Interviewer: The target is a C_GCAxxG_C_C family protein from Gammaproteobacteria: MMHDEREDPNRSPVERFGDGCSCSQAIVASHADRYGLDQRLALRIASGLGGGLGRAGGTCGALTGAALVLGLELGTEDIADKAAKERTYRAVRELQDRFAARHGTTQCRQLLGCDISDPAGYQLAREQGLFLSACPTFVASAAALLDELLDGTTR

The starting design is an 88-residue minibinder: DPERMFRNFFEFMRRFEEDFSPELREALEKLVESGDYDRELMEDFKNALEKELEKFEKGKLTREDYYMLEYALSQFKKLMKEEEERDQ

Modelled complex:
Amino acid sequence: MMHDEREDPNRSPVERFGDGCSCSQAIVASHADRYGLDQRLALRIASGLGGGLGRAGGTCGALTGAALVLGLELGTEDIADKAAKERTYRAVRELQDRFAARHGTTQCRQLLGCDISDPAGYQLAREQGLFLSACPTFVASAAALLDELLDGTTR
Amino acid sequence: DPERMFRNFFEFMRRFEEDFSPELREALEKLVESGDYDRELMEDFKNALEKELEKFEKGKLTREDYYMLEYALSQFKKLMKEEEERDQ
């Protein structure tokens, strides 16, 4: 059976972003099968994280998406498991620190150089093509950092 | 809009051009300077991207740069296809 390239569950995060996923959707969906997470559910659960949390220009969606994946890898369904909580927080913190070291910030509005939470700022970002010219960089960077953290776990 | 698509692509490429090999950088510069997206120059640039990606298997390319170049190649192939269709 031939598959539509856009439906291939093994496509990289940046390929998924290029096909129309938000930054967060791209990261979560590209890792979903590893954890038995349904692709449609992965896309839905990541939907609100784009544009720096619902286009508020906050924390980059590639980072919040990666944090969800770190939760799937390191987290726990046992809410009393303090060791798992701390290990997960440490990984998410390391992700953010490394990203900020490379890009100067984790905040979408600073990464893009305009405040997309404001209609004028959003319009400017679209007119200048910033979502297409800049955001793939942030997806690639967050995905690479995520891969390194996942490879470094002993689980 | 082809001009807008090429502009966005070139702006993306410049965000990490410091990591390019001299060959990839030269191919990009020739394509940009031509301004008319000559088919031979576009093919040369595509081939330079492919060659740069081969470095990943040799351990000479970071995962981040690999993702960037993979995206670049995928998007440039789309641009080449749209340019061919426009000329028909």
């Amino acid at each position: 059976m031939m598959h539509d390239e856009r439906e291939d569950p093994n496509r990289s995060p940046v390929e998924r972003f290029g096909d129309g996923c938000s930054c967060s959707q791209a990261i979560v969906a590209s890792h979903a099968d590893r954890y038995g997470l349904d692709q449609r559910l992965a896309l839905r659960i990541a939907s609100g994280l784009g544009g720096g949390l619902g286009r508020a220009g906050g924390t980059c969606g590639a980072l919040t998406g990666a944090a969800l994946v770190l939760g799937l890898e390191l987290g726990t369904e046992d809410i009393a498991d303090k060791a798992a909580k701390e290990r997960t927080y440490r990984a998410v913190r390391e992700l953010q620190d490394r990203f900020a070291a490379r890009h100067g910030t984790t905040q979408c509005r600073q990464l893009l150089g305009c405040d997309i939470s404001d209609p004028a700022g959003y319009q400017l970002a679209r007119e200048q093509g910033l979502f297409l010219s800049a955001c793939p960089t942030f997806v690639a960077s967050a995905a690479a950092l995520l891969d390194e953290l996942l490879d470094g776990t002993t689980r | 809009d082809p001009e807008r698509m090429f502009r966005n692509f070139f702006e993306f490429m410049r965000r990490f051009e410091e990591d390019f090999s001299p060959e990839l950088r030269e191919a990009l510069e020739k394509l940009v300077e031509s301004g008319d997206y000559d088919r031979e120059l576009m093919e040369d640039f595509k081939n330079a991207l492919e060659k740069e990606l081969e470095k990943f298997e040799k351990g000479k390319l970071t995962r981040e740069d690999y993702y960037m170049l993979e995206y670049a190649l995928s998007q440039f192939k789309k641009l080449m296809k749209e340019e061919e269709e426009r000329d028909q």

Where do they meet?

Designer: On a mostly helical surface. The binder's fourth helix lies across the target's nonpolar Val14, Pro136, Ala140 and Ala144, and forms salt bridges with the target's Asp19, Arg102 and Asp147. The binder's first helix reaches the target's Arg126, Ser133 and Ala134. All structures and binding outcomes here are model predictions, so experiments might show something different.

Interviewer: Is Glu11→Gly in the binder deleterious to binding?

Designer: No, it is predicted to be neutral. Glu11, in the first helix, only grazes the target's Gln128 and Ser133, and glycine still brushes Ser133, so there seems little to lose. The binder's Lys78 gains a hydrogen bond to the backbone of target Gly18, but the starting sequence remains the working design.

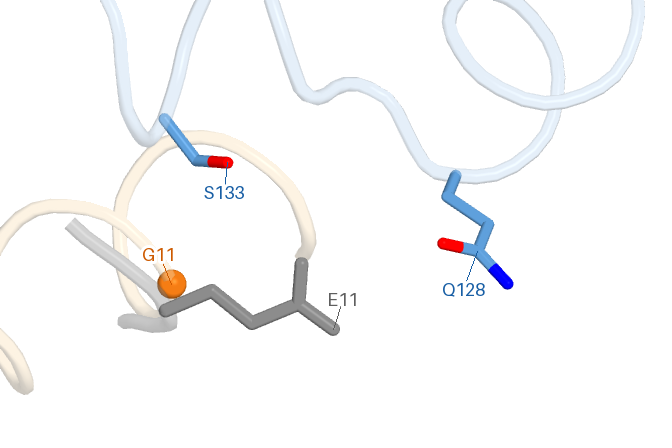
Glu11→Gly beside target Gln128 and Ser133, with the old side chain gray, the new residue orange and target residues blue. Only one of the repeated predictions is pictured each time, with dashes for its possible hydrogen bonds; the text counts only contacts that most of the models share.

Interviewer: Does the Tyr71→Lys variant outperform the working design?

Designer: No, it is predicted to underperform badly. Tyr71, in the fourth helix, rests against the target's Val14 and Pro136. The variant has no reliable modelled placement, so I can only infer that a flexible, charged side chain is a poor substitute for a ring on this nonpolar patch. Tyrosine stays.

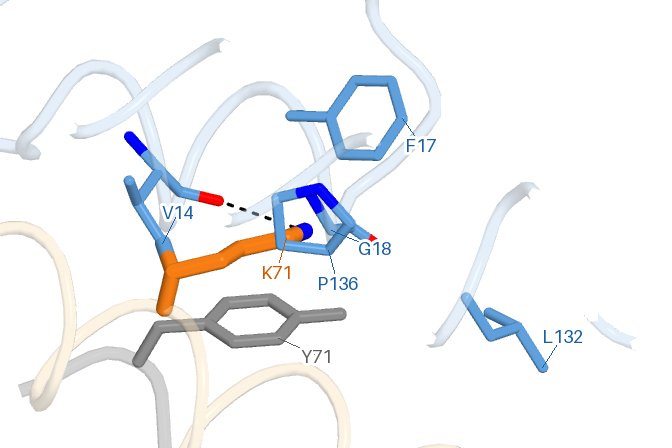
Tyr71→Lys with target Val14, Phe17, Gly18, Leu132 and Pro136.

Interviewer: If the Arg63→Phe variant were made, would it lose grip on the target?

Designer: Yes, its grip is expected to loosen greatly. Arg63, also in the fourth helix, lies against the target's Ala144 and forms a salt bridge with its Asp147. Again the bound arrangement is uncertain, but phenylalanine cannot pair with a negative charge, which may explain the loss. Arginine stays.

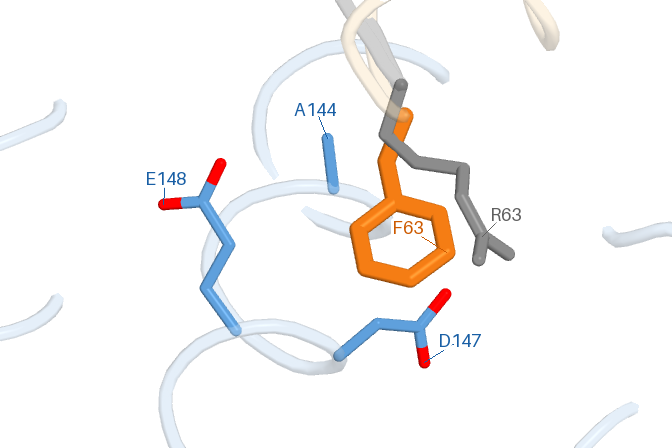
Arg63→Phe with target Ala144, Asp147 and Glu148.

Interviewer: Where does Tyr67→Met stand relative to the working design?

Designer: Far behind in predicted binding, so it is dropped. From the fourth helix, Tyr67 covers the target's Ser12, Pro13, Val14, Ala140, Ala143 and Ala144, and hydrogen-bonds to its Asp147. Methionine keeps the valine and alanines but loses Ser12, Pro13 and that bond. Binder Glu70 also loses its hydrogen bond to target Ser12, while binder Met68 picks up target Pro136. A slim nonpolar chain apparently does only part of tyrosine's job.

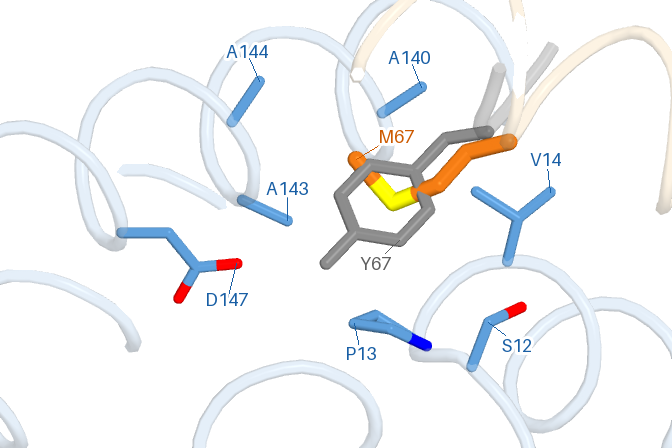
Tyr67→Met with target Ser12, Pro13, Val14, Ala140, Ala143, Ala144 and Asp147.

Interviewer: Is Tyr67→Trp deleterious to binding?

Designer: Yes, it is predicted to be deleterious, and tyrosine stays. Tryptophan covers the same residues but lacks the hydrogen bond to target Asp147. Binder Glu64 gains contact with target Ala144 but loses its hydrogen bond to target Ser141, binder Arg63 leaves Ala144, and binder Lys78 loses its salt bridge to target Asp19. The penalty is smaller than with methionine, suggesting that a ring helps, while tyrosine's size and hydroxyl suit the site better.

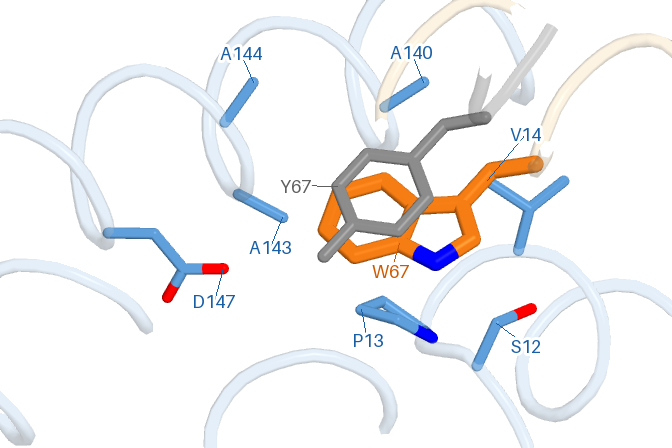
Tyr67→Trp with target Ser12, Pro13, Val14, Ala140, Ala143, Ala144 and Asp147.

Interviewer: Does the Arg4→Tyr variant outperform the working design?

Designer: Yes, it is predicted to outperform by a wide margin, and it becomes the working design. Arg4, in the first helix, hydrogen-bonds to the backbone of target Arg126. Tyrosine keeps that bond and also settles against the target's Gly129 and Leu132. The binder's Met5, Asn8 and Tyr67 gain contact with the target's Leu132, Gly129 and Asp147, respectively. The ring probably helps seat the first helix by adding a broad surface while preserving the polar link.

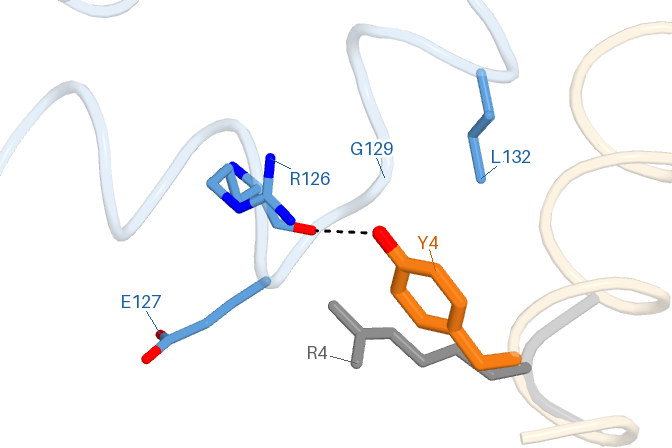
Arg4→Tyr with target Arg126, Glu127, Gly129 and Leu132.

Interviewer: If Ser74→His were added, would the binder lose grip?

Designer: No, its modelled grip tightens, so this substitution is carried forward with Tyr4. Ser74, in the fourth helix, has no lasting contact with the target. Histidine reaches the target's Glu15 and Asp19 and hydrogen-bonds to the latter. Binder Gln75 also meets target Gly18, although binder Tyr67 leaves target Ser12. A longer hydrogen-bond donor seems to suit this acidic edge.

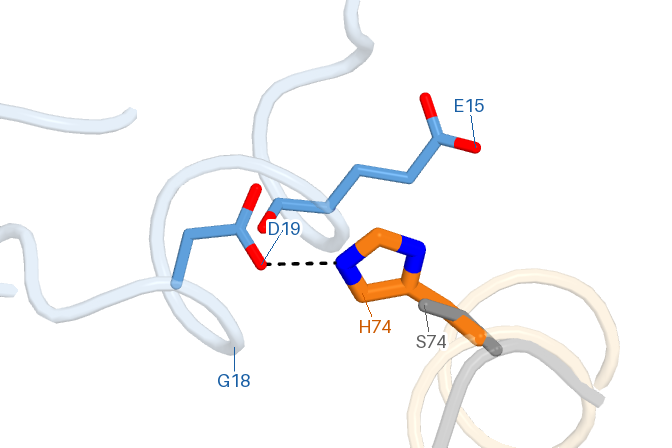
Ser74→His with target Glu15, Gly18 and Asp19.

Interviewer: Where does Asp36→Gly stand against the working design?

Designer: Level with it in predicted binding, and it is not kept. Position 36 lies in a binder loop, where neither residue engages the target steadily. That presumably explains why removing the charge matters so little.

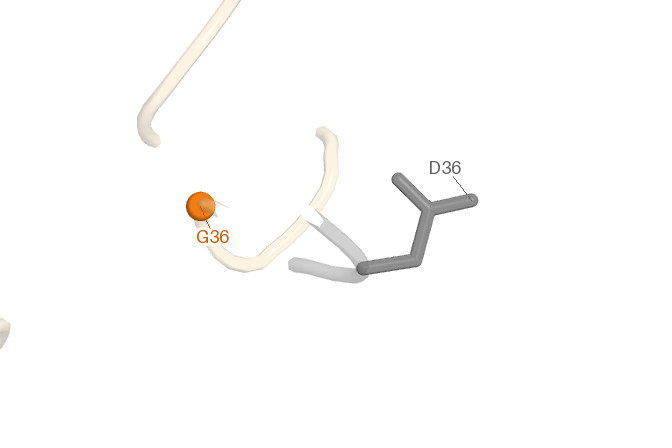
Asp36→Gly, with the old binder laid onto the new pose and no target residue near enough to draw.

Interviewer: Is Asn8→Phe deleterious to binding?

Designer: Yes, strongly so in the predictions, and asparagine stays. Asn8, in the first helix, fits against the target's Gly129 and Leu132, whereas phenylalanine meets its Ser133. Binder Tyr4 loses its hydrogen bond to target Arg126, and the binder's Met5 and Phe12 lose contact with target Leu132 and Ser133, respectively. A new hydrogen bond from binder Arg7 to the backbone of target Gln128 does not compensate. The bulky ring may disturb how the whole helix sits.

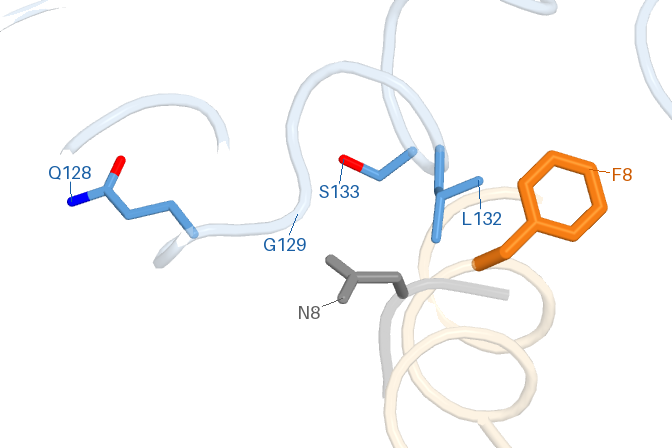
Asn8→Phe with target Gln128, Gly129, Leu132 and Ser133.

Interviewer: Does the Leu61→Lys variant outperform the working design?

Designer: No, they are predicted to perform alike, so leucine remains. Neither residue at this loop position holds a contact with the target. Binder Glu64 gains close contact with target Arg102, with no evident benefit.

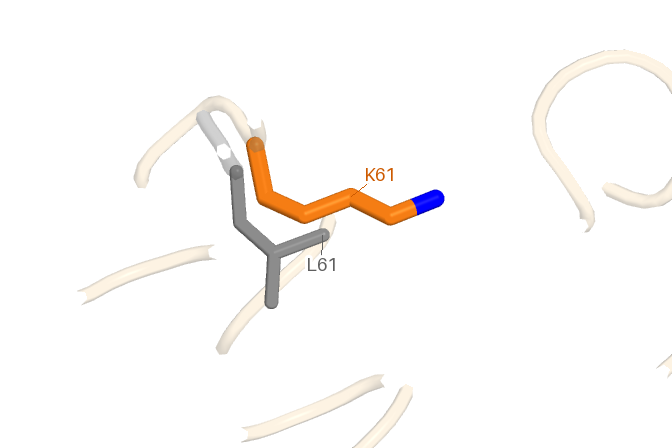
Leu61→Lys, with no target residue near enough to draw.

Interviewer: Would a Phe45→Trp variant lose grip on the target?

Designer: Yes, its predicted grip loosens sharply, so phenylalanine stays. Position 45 is in the third helix, and neither ring touches the target consistently. Binder Met5 loses target Leu132 while binder Arg15 gains target Ser133, which hardly explains so large a drop. The bigger ring might disturb the binder's own packing, but that is conjecture.

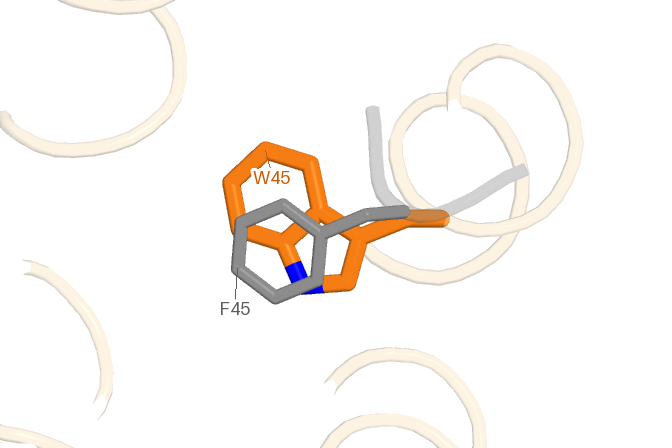
Phe45→Trp, with no target residue close enough to show.

Interviewer: Where does Gln75→Met stand relative to the working design?

Designer: Level in computed binding, so glutamine remains. Both side chains lie against target Gly18 from the fourth helix. They are similar in length, and this contact seems indifferent to their difference in polarity.

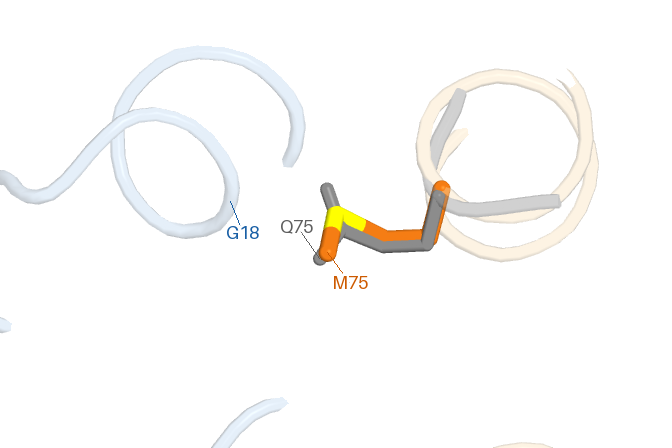
Gln75→Met with target Gly18.

Interviewer: Is Met68→Ala deleterious to binding?

Designer: No, it is modelled as neutral, and the working design is unchanged. Met68, in the fourth helix, leans on the target's Thr137 and Ala140, while alanine only skims Ala140. Binder Phe12 now reaches Thr137, perhaps making up for the missing side chain.

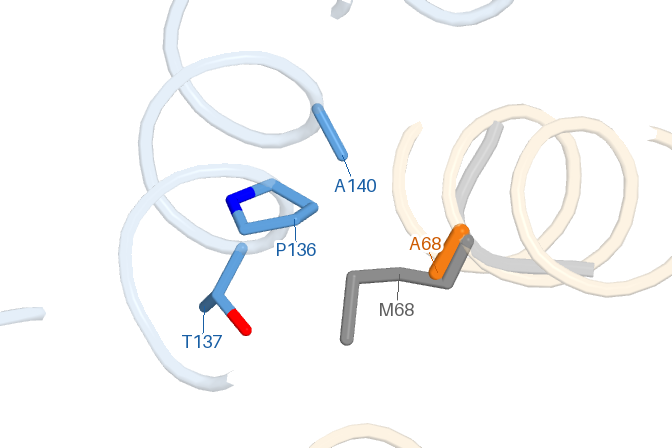
Met68→Ala with target Pro136, Thr137 and Ala140.

Interviewer: Does the Lys78→Arg variant outperform the working design?

Designer: No, their predicted binding is alike, so lysine stays. From the fourth helix, either residue hydrogen-bonds to the backbone of target Gly18 and forms a salt bridge with target Asp19. Binder His74 loses its packing against Asp19, but either positive side chain appears to serve.

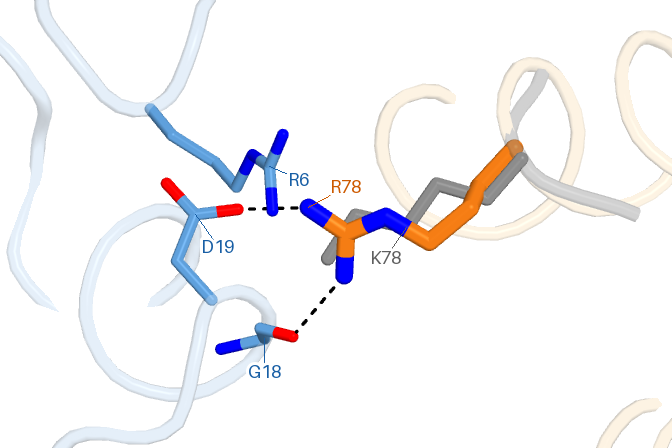
Lys78→Arg with target Arg6, Gly18 and Asp19.

Interviewer: If the Arg7→Gln variant were made, would it lose grip?

Designer: No, its grip is expected to stay about the same, and it is not adopted. Arg7, in the first helix, makes only glancing contact with the target's Glu127 and Gln128, and glutamine makes none that persists. Being near an acidic residue apparently does not make this charge important.

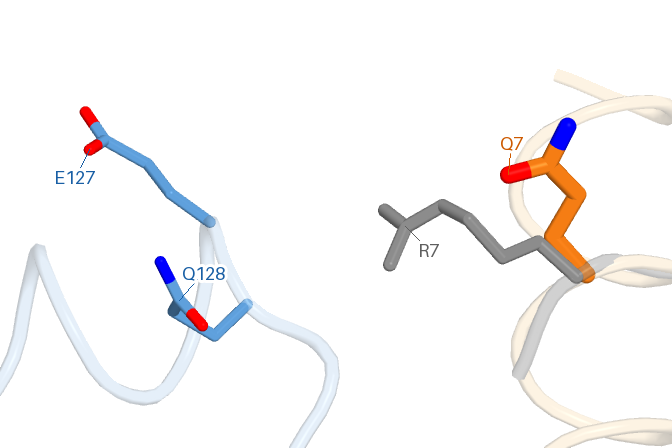
Arg7→Gln with target Glu127 and Gln128.

Interviewer: Which design is best overall?

Designer: Arg4→Tyr/Ser74→His, which has a confidently modelled interface and is predicted to bind far better than the start: DPEYMFRNFFEFMRRFEEDFSPELREALEKLVESGDYDRELMEDFKNALEKELEKFEKGKLTREDYYMLEYALHQFKKLMKEEEERDQ

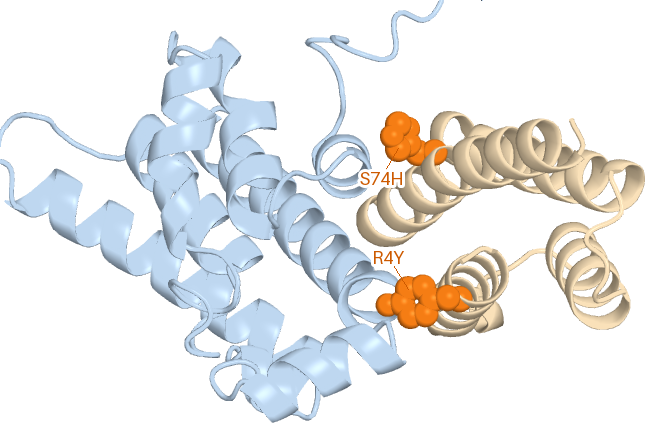
The final complex, with the target pale blue, the binder pale orange and the Arg4→Tyr/Ser74→His side chains as orange spheres.

Interviewer: What does this target want from a binder?

Designer: The predictions favor aromatic rings over its nonpolar patch and polar partners for its acidic edges. On the binder's fourth helix, that means Tyr71 against target Val14 and Pro136, Tyr67 combining broad packing with a hydrogen bond to target Asp147, and Arg63 pairing with that same aspartate. Near target Asp19, they favor histidine at binder position 74 and accept lysine or arginine at 78. On the first helix, they favor Tyr4 and the compact Asn8 against target Gly129 and Leu132.

They argue against trading the binder's Tyr67 for methionine or tryptophan, Tyr71 for lysine or Arg63 for phenylalanine, and against added bulk at positions 8 and 45. The substitutions tried at binder positions 7, 11, 36, 61, 68 and 75 leave predicted binding about the same.